Substitutions in an antibody Fv directed at a Thermoflexus DUF1858 protein

The target, a DUF1858 domain-containing protein from Thermoflexus (possibly a single domain of it): MIDPEWSIEELMERYPASREILVRYGMWCPVCTLSGLETLADAARVYGVEIERLIREIESKARASS

The starting Fv: VH: QVQLVQSGAEVKKPGSSVKVSCKASGGTSRYSVISWVRQAPGQGLEWMGWILVGDGITNYAQKFQGRVIITADESSNTAYMELNSLKSEDTAVYYCAKLTIVSERRGGRVHYNFADIWGQGTMVTVSS VL: DIVLTQTPLSLPVSLGDQASISCRSSQSLLENYPIGAVHWYLQKPGQSPKLLIYKVSNRASGVPDRFSGSGSGTDFTLKISRVEAEDLGVYFCSQFGRGSELTFGAGTKLELK

The two are predicted to dock like this:
Amino acid sequence: MIDPEWSIEELMERYPASREILVRYGMWCPVCTLSGLETLADAARVYGVEIERLIREIESKARASS
Amino acid sequence: QVQLVQSGAEVKKPGSSVKVSCKASGGTSRYSVISWVRQAPGQGLEWMGWILVGDGITNYAQKFQGRVIITADESSNTAYMELNSLKSEDTAVYYCAKLTIVSERRGGRVHYNFADIWGQGTMVTVSS
Amino acid sequence: DIVLTQTPLSLPVSLGDQASISCRSSQSLLENYPIGAVHWYLQKPGQSPKLLIYKVSNRASGVPDRFSGSGSGTDFTLKISRVEAEDLGVYFCSQFGRGSELTFGAGTKLELK
Repeated sequence: MIDPEWSIEELMERYPASREILVRYGMWCPVCTLSGLETLADAARVYGVEIERLIREIESKARASS
Repeated sequence: QVQLVQSGAEVKKPGSSVKVSCKASGGTSRYSVISWVRQAPGQGLEWMGWILVGDGITNYAQKFQGRVIITADESSNTAYMELNSLKSEDTAVYYCAKLTIVSERRGGRVHYNFADIWGQGTMVTVSS
Repeated sequence: DIVLTQTPLSLPVSLGDQASISCRSSQSLLENYPIGAVHWYLQKPGQSPKLLIYKVSNRASGVPDRFSGSGSGTDFTLKISRVEAEDLGVYFCSQFGRGSELTFGAGTKLELK
């Protein structure tokens, strides 16, 4: 459902709950003007975070918020 | 330039609570991050937590989890820190600080956060 | 959890001396977690901390060029080329990264001999 190749901007548009998960990992792209230039996969790689775990946390948070 | 103005000193009894305010005179945005840091007399700086103003997202230091509540009111440009179940060891100066975020590219975008603007501090004395 | 260890804890100097303060992180700030950098604060007696150096080596606005920062990985250094009276106080290193937690060293008191 979540595509690792989405930009952070697109991710946040589709999954607003992603903002909290990203900042808790130390990924401050949600409050940076450049969020449209990076993908979820890029952020996970740079921060050494397993992408599948990150996606599951975002999806879980989104379900709890709906 | 943003200035952070904190509420005045307080004297409290053990077991009570304190709520310190921090008003940003230059305003805040939904992307502002306000952090709270305390300093016991003669001691170093101890981080308590931060709030991302617009979303109300908070992160608390483990030591204070369950005792600290950080909130923000965007309409008044004010953040608050409430510390419950006070003990004499909580006697300290409490600071709010606004974090600045910068980024650079290092194979991908990386972010650095640091406390650029600090409030004047609020002395909280807990004594029986 | 990242621990920042400052040395020395007390640094007695004469005015005009060169001073050097070390900050060592318990883990590399460039590997396996959000890349953080050390930032430096000066707290003068009776005042709030003020930002001195951000992102290892960048001086904050109004900070004289006698202050310089360097380092990477686990080892970071703040240097003052010639200590002046207004430089006296407590220096804290800090980082913000892993788990989005702000961390401070214990402080180094720069004081007259």

The site centres on a target loop running from Gly26 through Trp28 to Val31, flanked by helices that carry Arg19 to Tyr25 and Arg45 to Tyr47. Antibody residues are marked HC (heavy chain) or LC (light chain) and numbered sequentially along each chain; unmarked residues are the target's. At the start, HC Val33, HC Trp50, HC Ile101, HC His111, HC Asn113 and LC Phe96 surround Trp28, while HC Asp55 forms a salt bridge with Arg19.

All structures and binding effects here come from computation, not measurement. Each design is compared with the parent sequence, meaning the best one up to that point.

1. With valine in place of HC Leu52, the design is predicted to bind less strongly than the parent sequence. The leucine, in CDR-H2, rests against target Val31. Valine is shorter and branches next to the backbone, so it may fail to reach that partner, but the variant's pose is too uncertain to confirm this. Leucine stays.

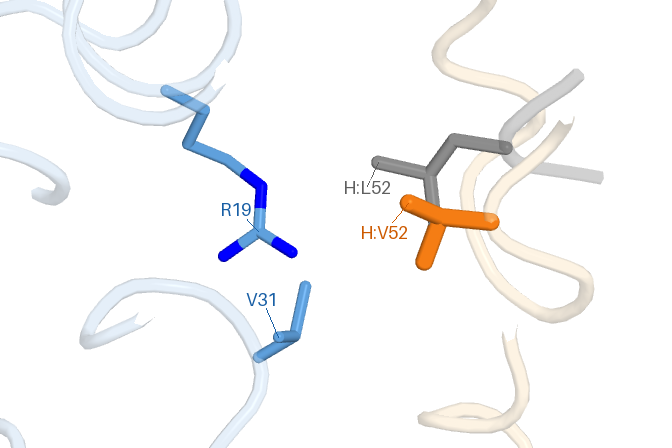
Valine (orange) in place of HC Leu52 (gray), with target Arg19 and Val31 in blue. Throughout, dashed lines are the polar contacts of just the one model drawn; the text goes by what most predictions agree on, which may be fewer bonds.

2. With glycine in place of LC Ser100, predicted affinity falls sharply. This CDR-L3 serine hydrogen-bonds to the backbone of target Val23 and Gly26, where a helix gives way to the central loop. No reliable pose emerges for the variant. Removing the side chain may both empty this spot and loosen the CDR, and the serine is retained.

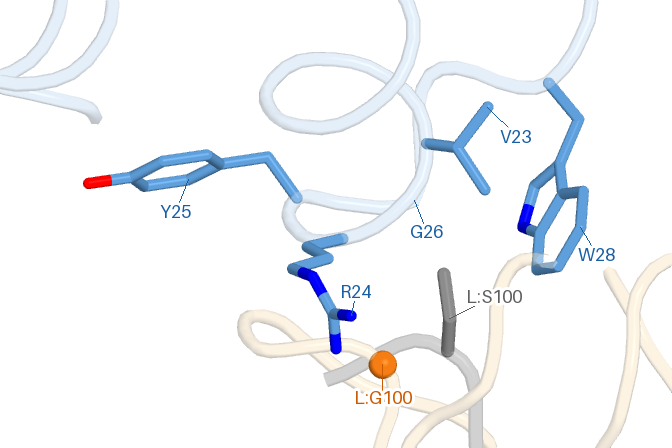
Glycine in place of LC Ser100, with target Val23 to Gly26 and Trp28.

3. With threonine in place of LC Ser100, modelled binding resembles that of the parent sequence. Threonine only grazes target Val23 through Gly26, without the serine's hydrogen bonds. Those bonds therefore seem dispensable, and glycine's penalty more likely reflects flexibility or the absence of any side chain. With nothing gained, serine remains.

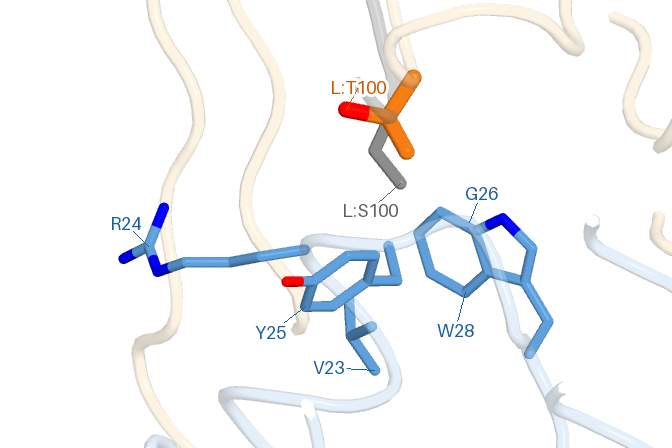
Threonine in place of LC Ser100, with target Val23 to Gly26 and Trp28.

4. All told, the design with glutamine in place of LC Tyr33 is expected to bind about as well as the parent sequence. In CDR-L1, the tyrosine brushes target Tyr47, and the glutamine just as lightly meets Val46. Elsewhere, HC His111 gains a hydrogen bond to the Trp28 backbone and LC Ser100 settles against Arg24, to no net benefit. The ring appears to contribute little at this edge, and the substitution is not adopted.

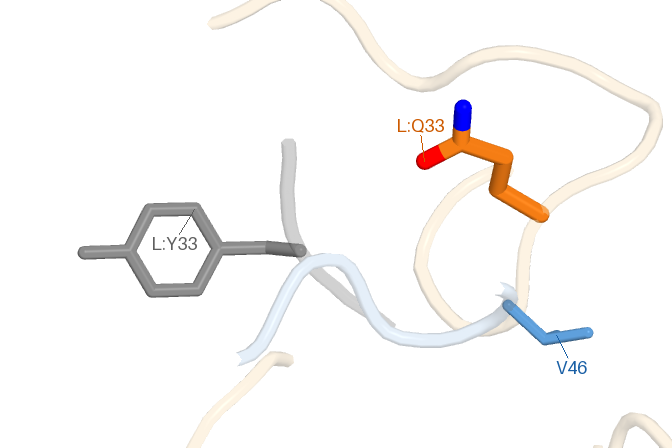
Glutamine in place of LC Tyr33 near target Val46, with the old binder superposed on the new pose.

5. Carrying alanine in place of LC Gly97, the Fv is essentially unchanged in predicted binding. Neither residue keeps a consistent contact with the target, although LC Ser100 picks up a hydrogen bond to the Arg24 backbone. CDR-L3 seems to have room for a methyl group here but no use for it, so the parent sequence stands.

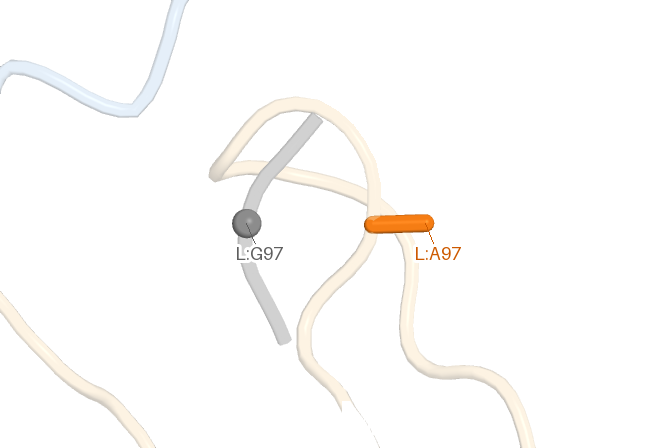
Alanine in place of LC Gly97, with the old binder superposed on the new pose and no target residue near enough to draw.

6. For aspartate in place of LC Gly99, the computed verdict is a roughly equivalent binder. Like the glycine, the aspartate only skims target Arg24, while neighbouring LC Ser100 comes to lie against that arginine. No salt bridge forms, a reminder that nearby opposite charges need not pair when water can satisfy both. The aspartate is not kept.

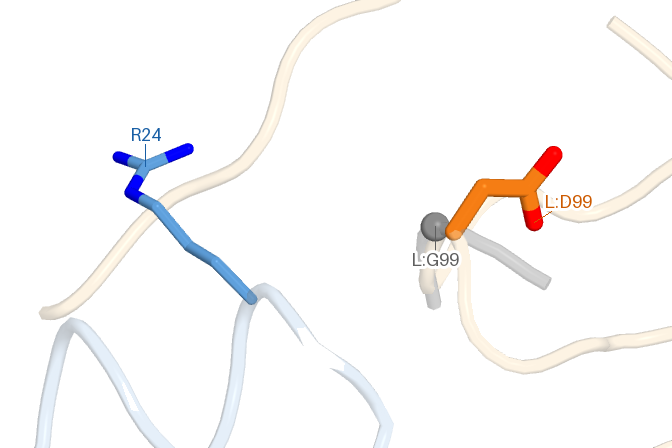
Aspartate in place of LC Gly99, with target Arg24.

7. With isoleucine in place of LC Phe96, the design is predicted to bind less strongly than the parent sequence. The phenylalanine is the CDR-L3 contribution to the wall around target Trp28. Isoleucine is also hydrophobic, but may lack the reach and flat shape needed there or between the two antibody domains. The variant cannot be placed reliably, so this remains conjecture, and phenylalanine stays.

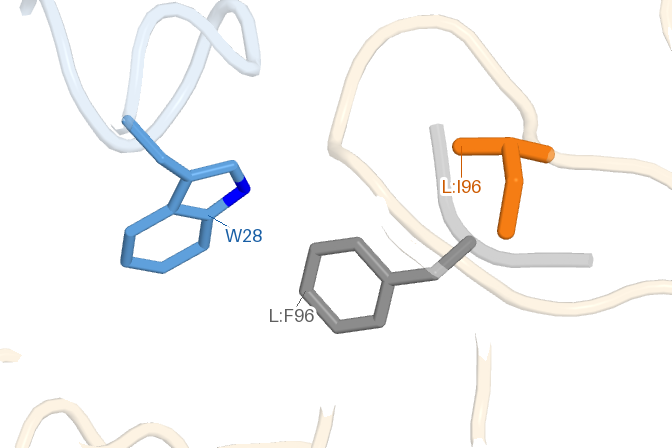
Isoleucine in place of LC Phe96, with target Trp28.

8. With proline in place of HC Asn113, predicted affinity increases. Both residues lie against target Trp28 from CDR-H3, but proline offers the indole a nonpolar ring instead of an amide and restrains the backbone, either of which could help. HC Asp55 and HC Ile57 gain packing with Arg19, and HC Ile101 with Val31. LC Phe96 loses touch with Trp28, so that particular contact appears expendable here. This design becomes the parent sequence.

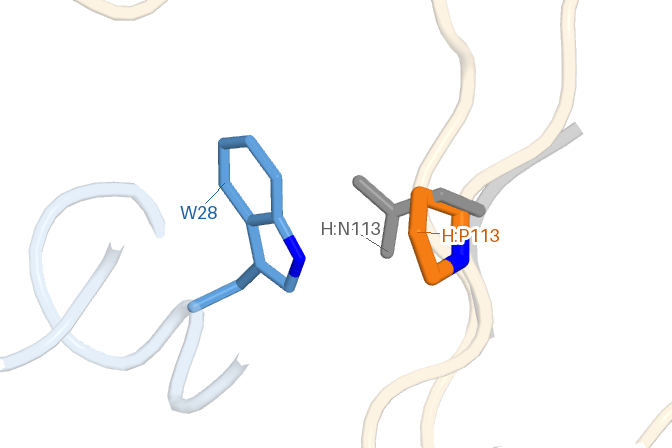
Proline in place of HC Asn113, with target Trp28.

9. With tyrosine in place of LC Gly99, modelled binding surpasses that of the parent sequence. Where glycine merely skimmed target Arg24, the new ring lies against Tyr25, although HC Asp55 gives up its packing with Arg19. A large aromatic side chain apparently reaches surface that neither glycine nor aspartate could use. The tyrosine is carried forward with HC Pro113.

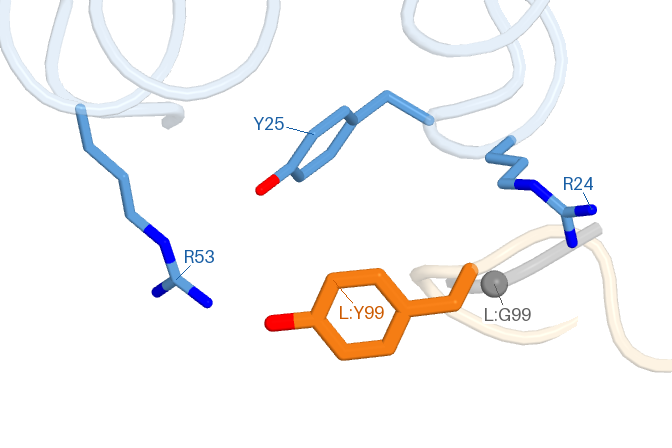
Tyrosine in place of LC Gly99, with target Arg24, Tyr25 and Arg53.

10. All told, the design with threonine in place of HC His111 is expected to bind more weakly. The histidine sits against target Trp28 and Cys29 and hydrogen-bonds to the Trp28 backbone and to Tyr47, the latter also through its own main chain. Threonine reproduces all of this, so the contacts do not explain the loss. Perhaps the imidazole fills the space more completely; in any case, it stays.

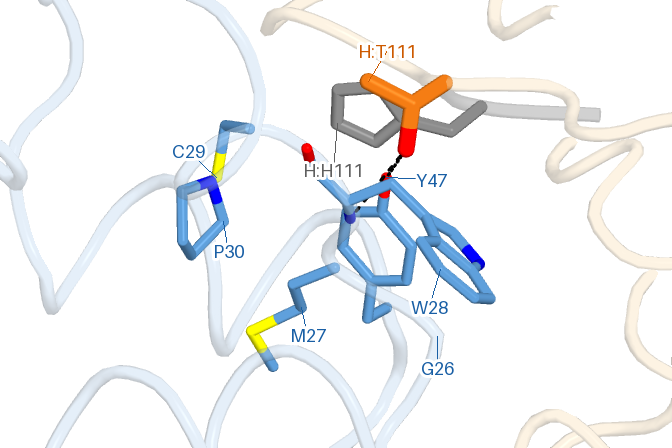
Threonine in place of HC His111, with target Gly26 to Pro30 and Tyr47.

11. Carrying leucine in place of HC Arg109, the Fv is impaired in predicted binding. The arginine, in CDR-H3, makes a main-chain hydrogen bond to target Glu38. Leucine instead lies against Glu38, Asp42 and Ala43, and its main chain bonds to Tyr47. HC Ile101 gains contact with Cys32 and LC Phe96 with Trp28, but HC His111 loses its Cys29 contact and its hydrogen bonds to Tyr47. The loop seems to shift at the histidine's expense, and the leucine is dropped.

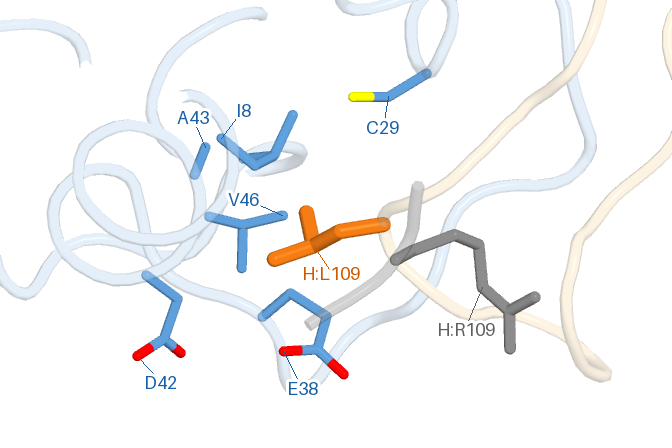
Leucine in place of HC Arg109, with target Ile8, Cys29, Glu38, Asp42, Ala43 and Val46.

12. For aspartate in place of HC Gly107, the computed verdict is a greatly impaired binder. The glycine's main-chain hydrogen bond to target Arg45 gives way to a salt bridge, and LC Pro34 gains contact with Val46. However, HC Arg109 loses its bond to Glu38, and HC His111 its side-chain bond to Tyr47. Glycine may permit a CDR-H3 turn that aspartate strains, a cost that an exposed ion pair would not repay. Glycine is retained.

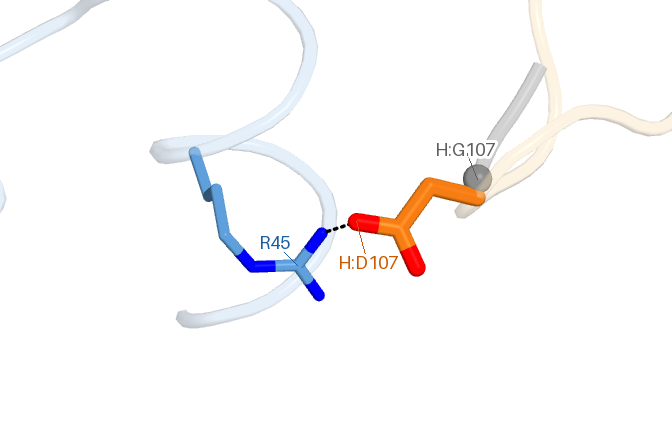
Aspartate in place of HC Gly107, with target Arg45.

13. With isoleucine in place of HC Arg109, the design is predicted to bind more strongly than the parent sequence. The main-chain bond to target Glu38 is exchanged for packing against Leu34 and Glu38. HC His111 loses its Cys29 contact and side-chain bond to Tyr47, as it did with leucine, but now keeps its main-chain bond and nestles against that tyrosine. Hydrophobicity alone is evidently insufficient: isoleucine's branching probably lets it meet Leu34 while preserving the course of the loop. It joins the parent sequence.

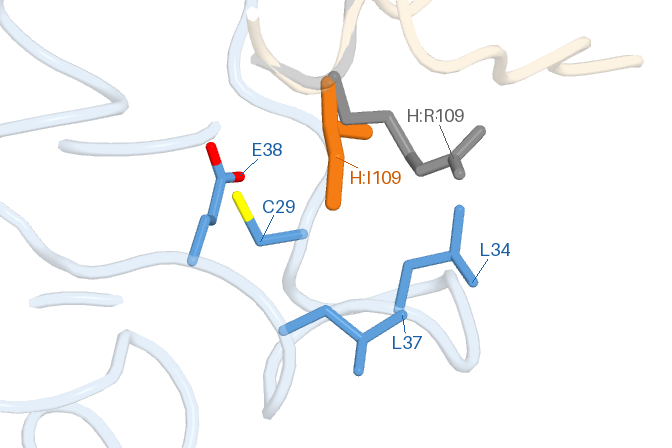
Isoleucine in place of HC Arg109, with target Cys29, Leu34, Leu37 and Glu38.

14. With glycine in place of LC Ser100, now in the updated parent sequence, predicted affinity again drops steeply. The serine's bonds to the Val23 and Gly26 backbone disappear, glycine holds no lasting contact, and HC Ile57 leaves Arg19. New contacts of HC Ile101 with Val31, LC Phe96 with Trp28 and LC Arg98 with the Tyr47 backbone do not compensate. The need for a side chain here seems to persist across backgrounds, and serine stays.

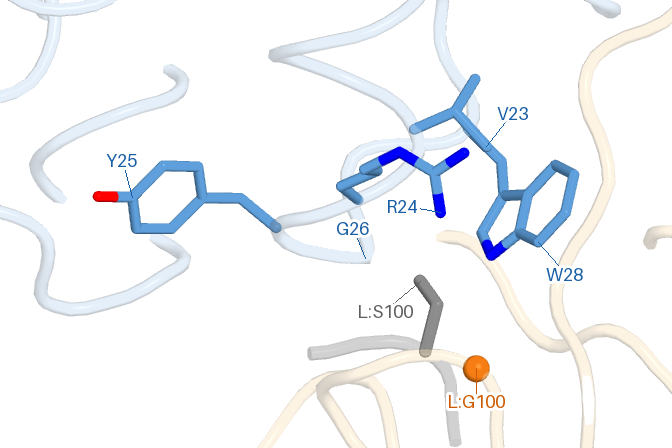
Glycine in place of LC Ser100, with target Val23 to Gly26 and Trp28.

15. With asparagine in place of LC Ile35, modelled binding trails that of the parent sequence. Neither CDR-L1 residue consistently touches the target, and the only change, a main-chain bond gained from HC Gly107 to Arg45, does not account for the decline. The isoleucine may support the antibody's own loops, and it is kept.

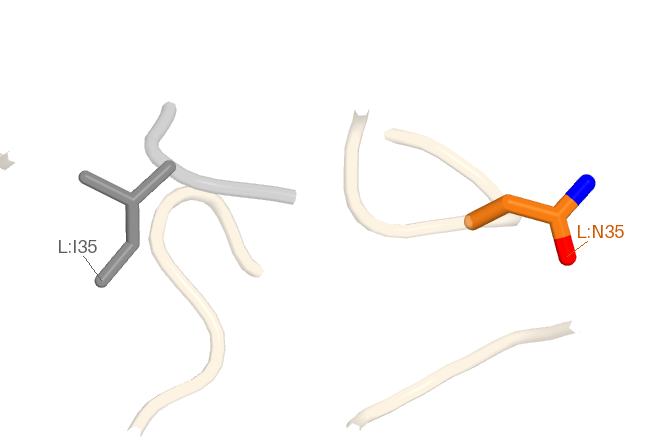
Asparagine in place of LC Ile35, with the old binder superposed on the new pose and no target residue near enough to draw.

The best design is the thirteenth, combining HC Pro113, LC Tyr99 and HC Ile109. It is predicted to bind far better than the starting Fv, with a confidently modelled interface.

Its sequence: VH: QVQLVQSGAEVKKPGSSVKVSCKASGGTSRYSVISWVRQAPGQGLEWMGWILVGDGITNYAQKFQGRVIITADESSNTAYMELNSLKSEDTAVYYCAKLTIVSERRGGIVHYPFADIWGQGTMVTVSS VL: DIVLTQTPLSLPVSLGDQASISCRSSQSLLENYPIGAVHWYLQKPGQSPKLLIYKVSNRASGVPDRFSGSGSGTDFTLKISRVEAEDLGVYFCSQFGRYSELTFGAGTKLELK

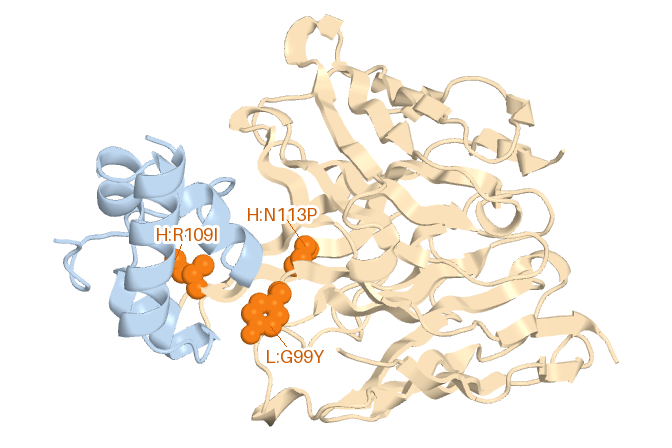
The final complex, with the target pale blue, the Fv pale orange and the substituted side chains as orange spheres.

For this target, the predictions favor a largely nonpolar enclosure for Trp28, built from HC Val33, HC Trp50, HC Ile101, HC His111 and HC Pro113. Around it, they favor leucine at HC 52 against Val31, isoleucine at HC 109 against Leu34, and an aromatic ring at LC 99 against Tyr25. LC 100 suits a small hydroxyl-bearing side chain beside Val23 and Gly26. Further polar anchors, not varied here, run from HC Asp55 to Arg19 and from HC Thr58 and HC Asn59 to Arg24.

The predictions disfavor glycine at LC 100, aspartate at HC 107, leucine at HC 109, and smaller replacements for HC Leu52, HC His111 or LC Phe96. They also favor keeping LC Ile35, despite its lack of steady target contact. Acidic residues placed near the target's arginines bring no predicted gain at either position tried; the gains come with rings and branched side chains fitted to its hydrophobic surface.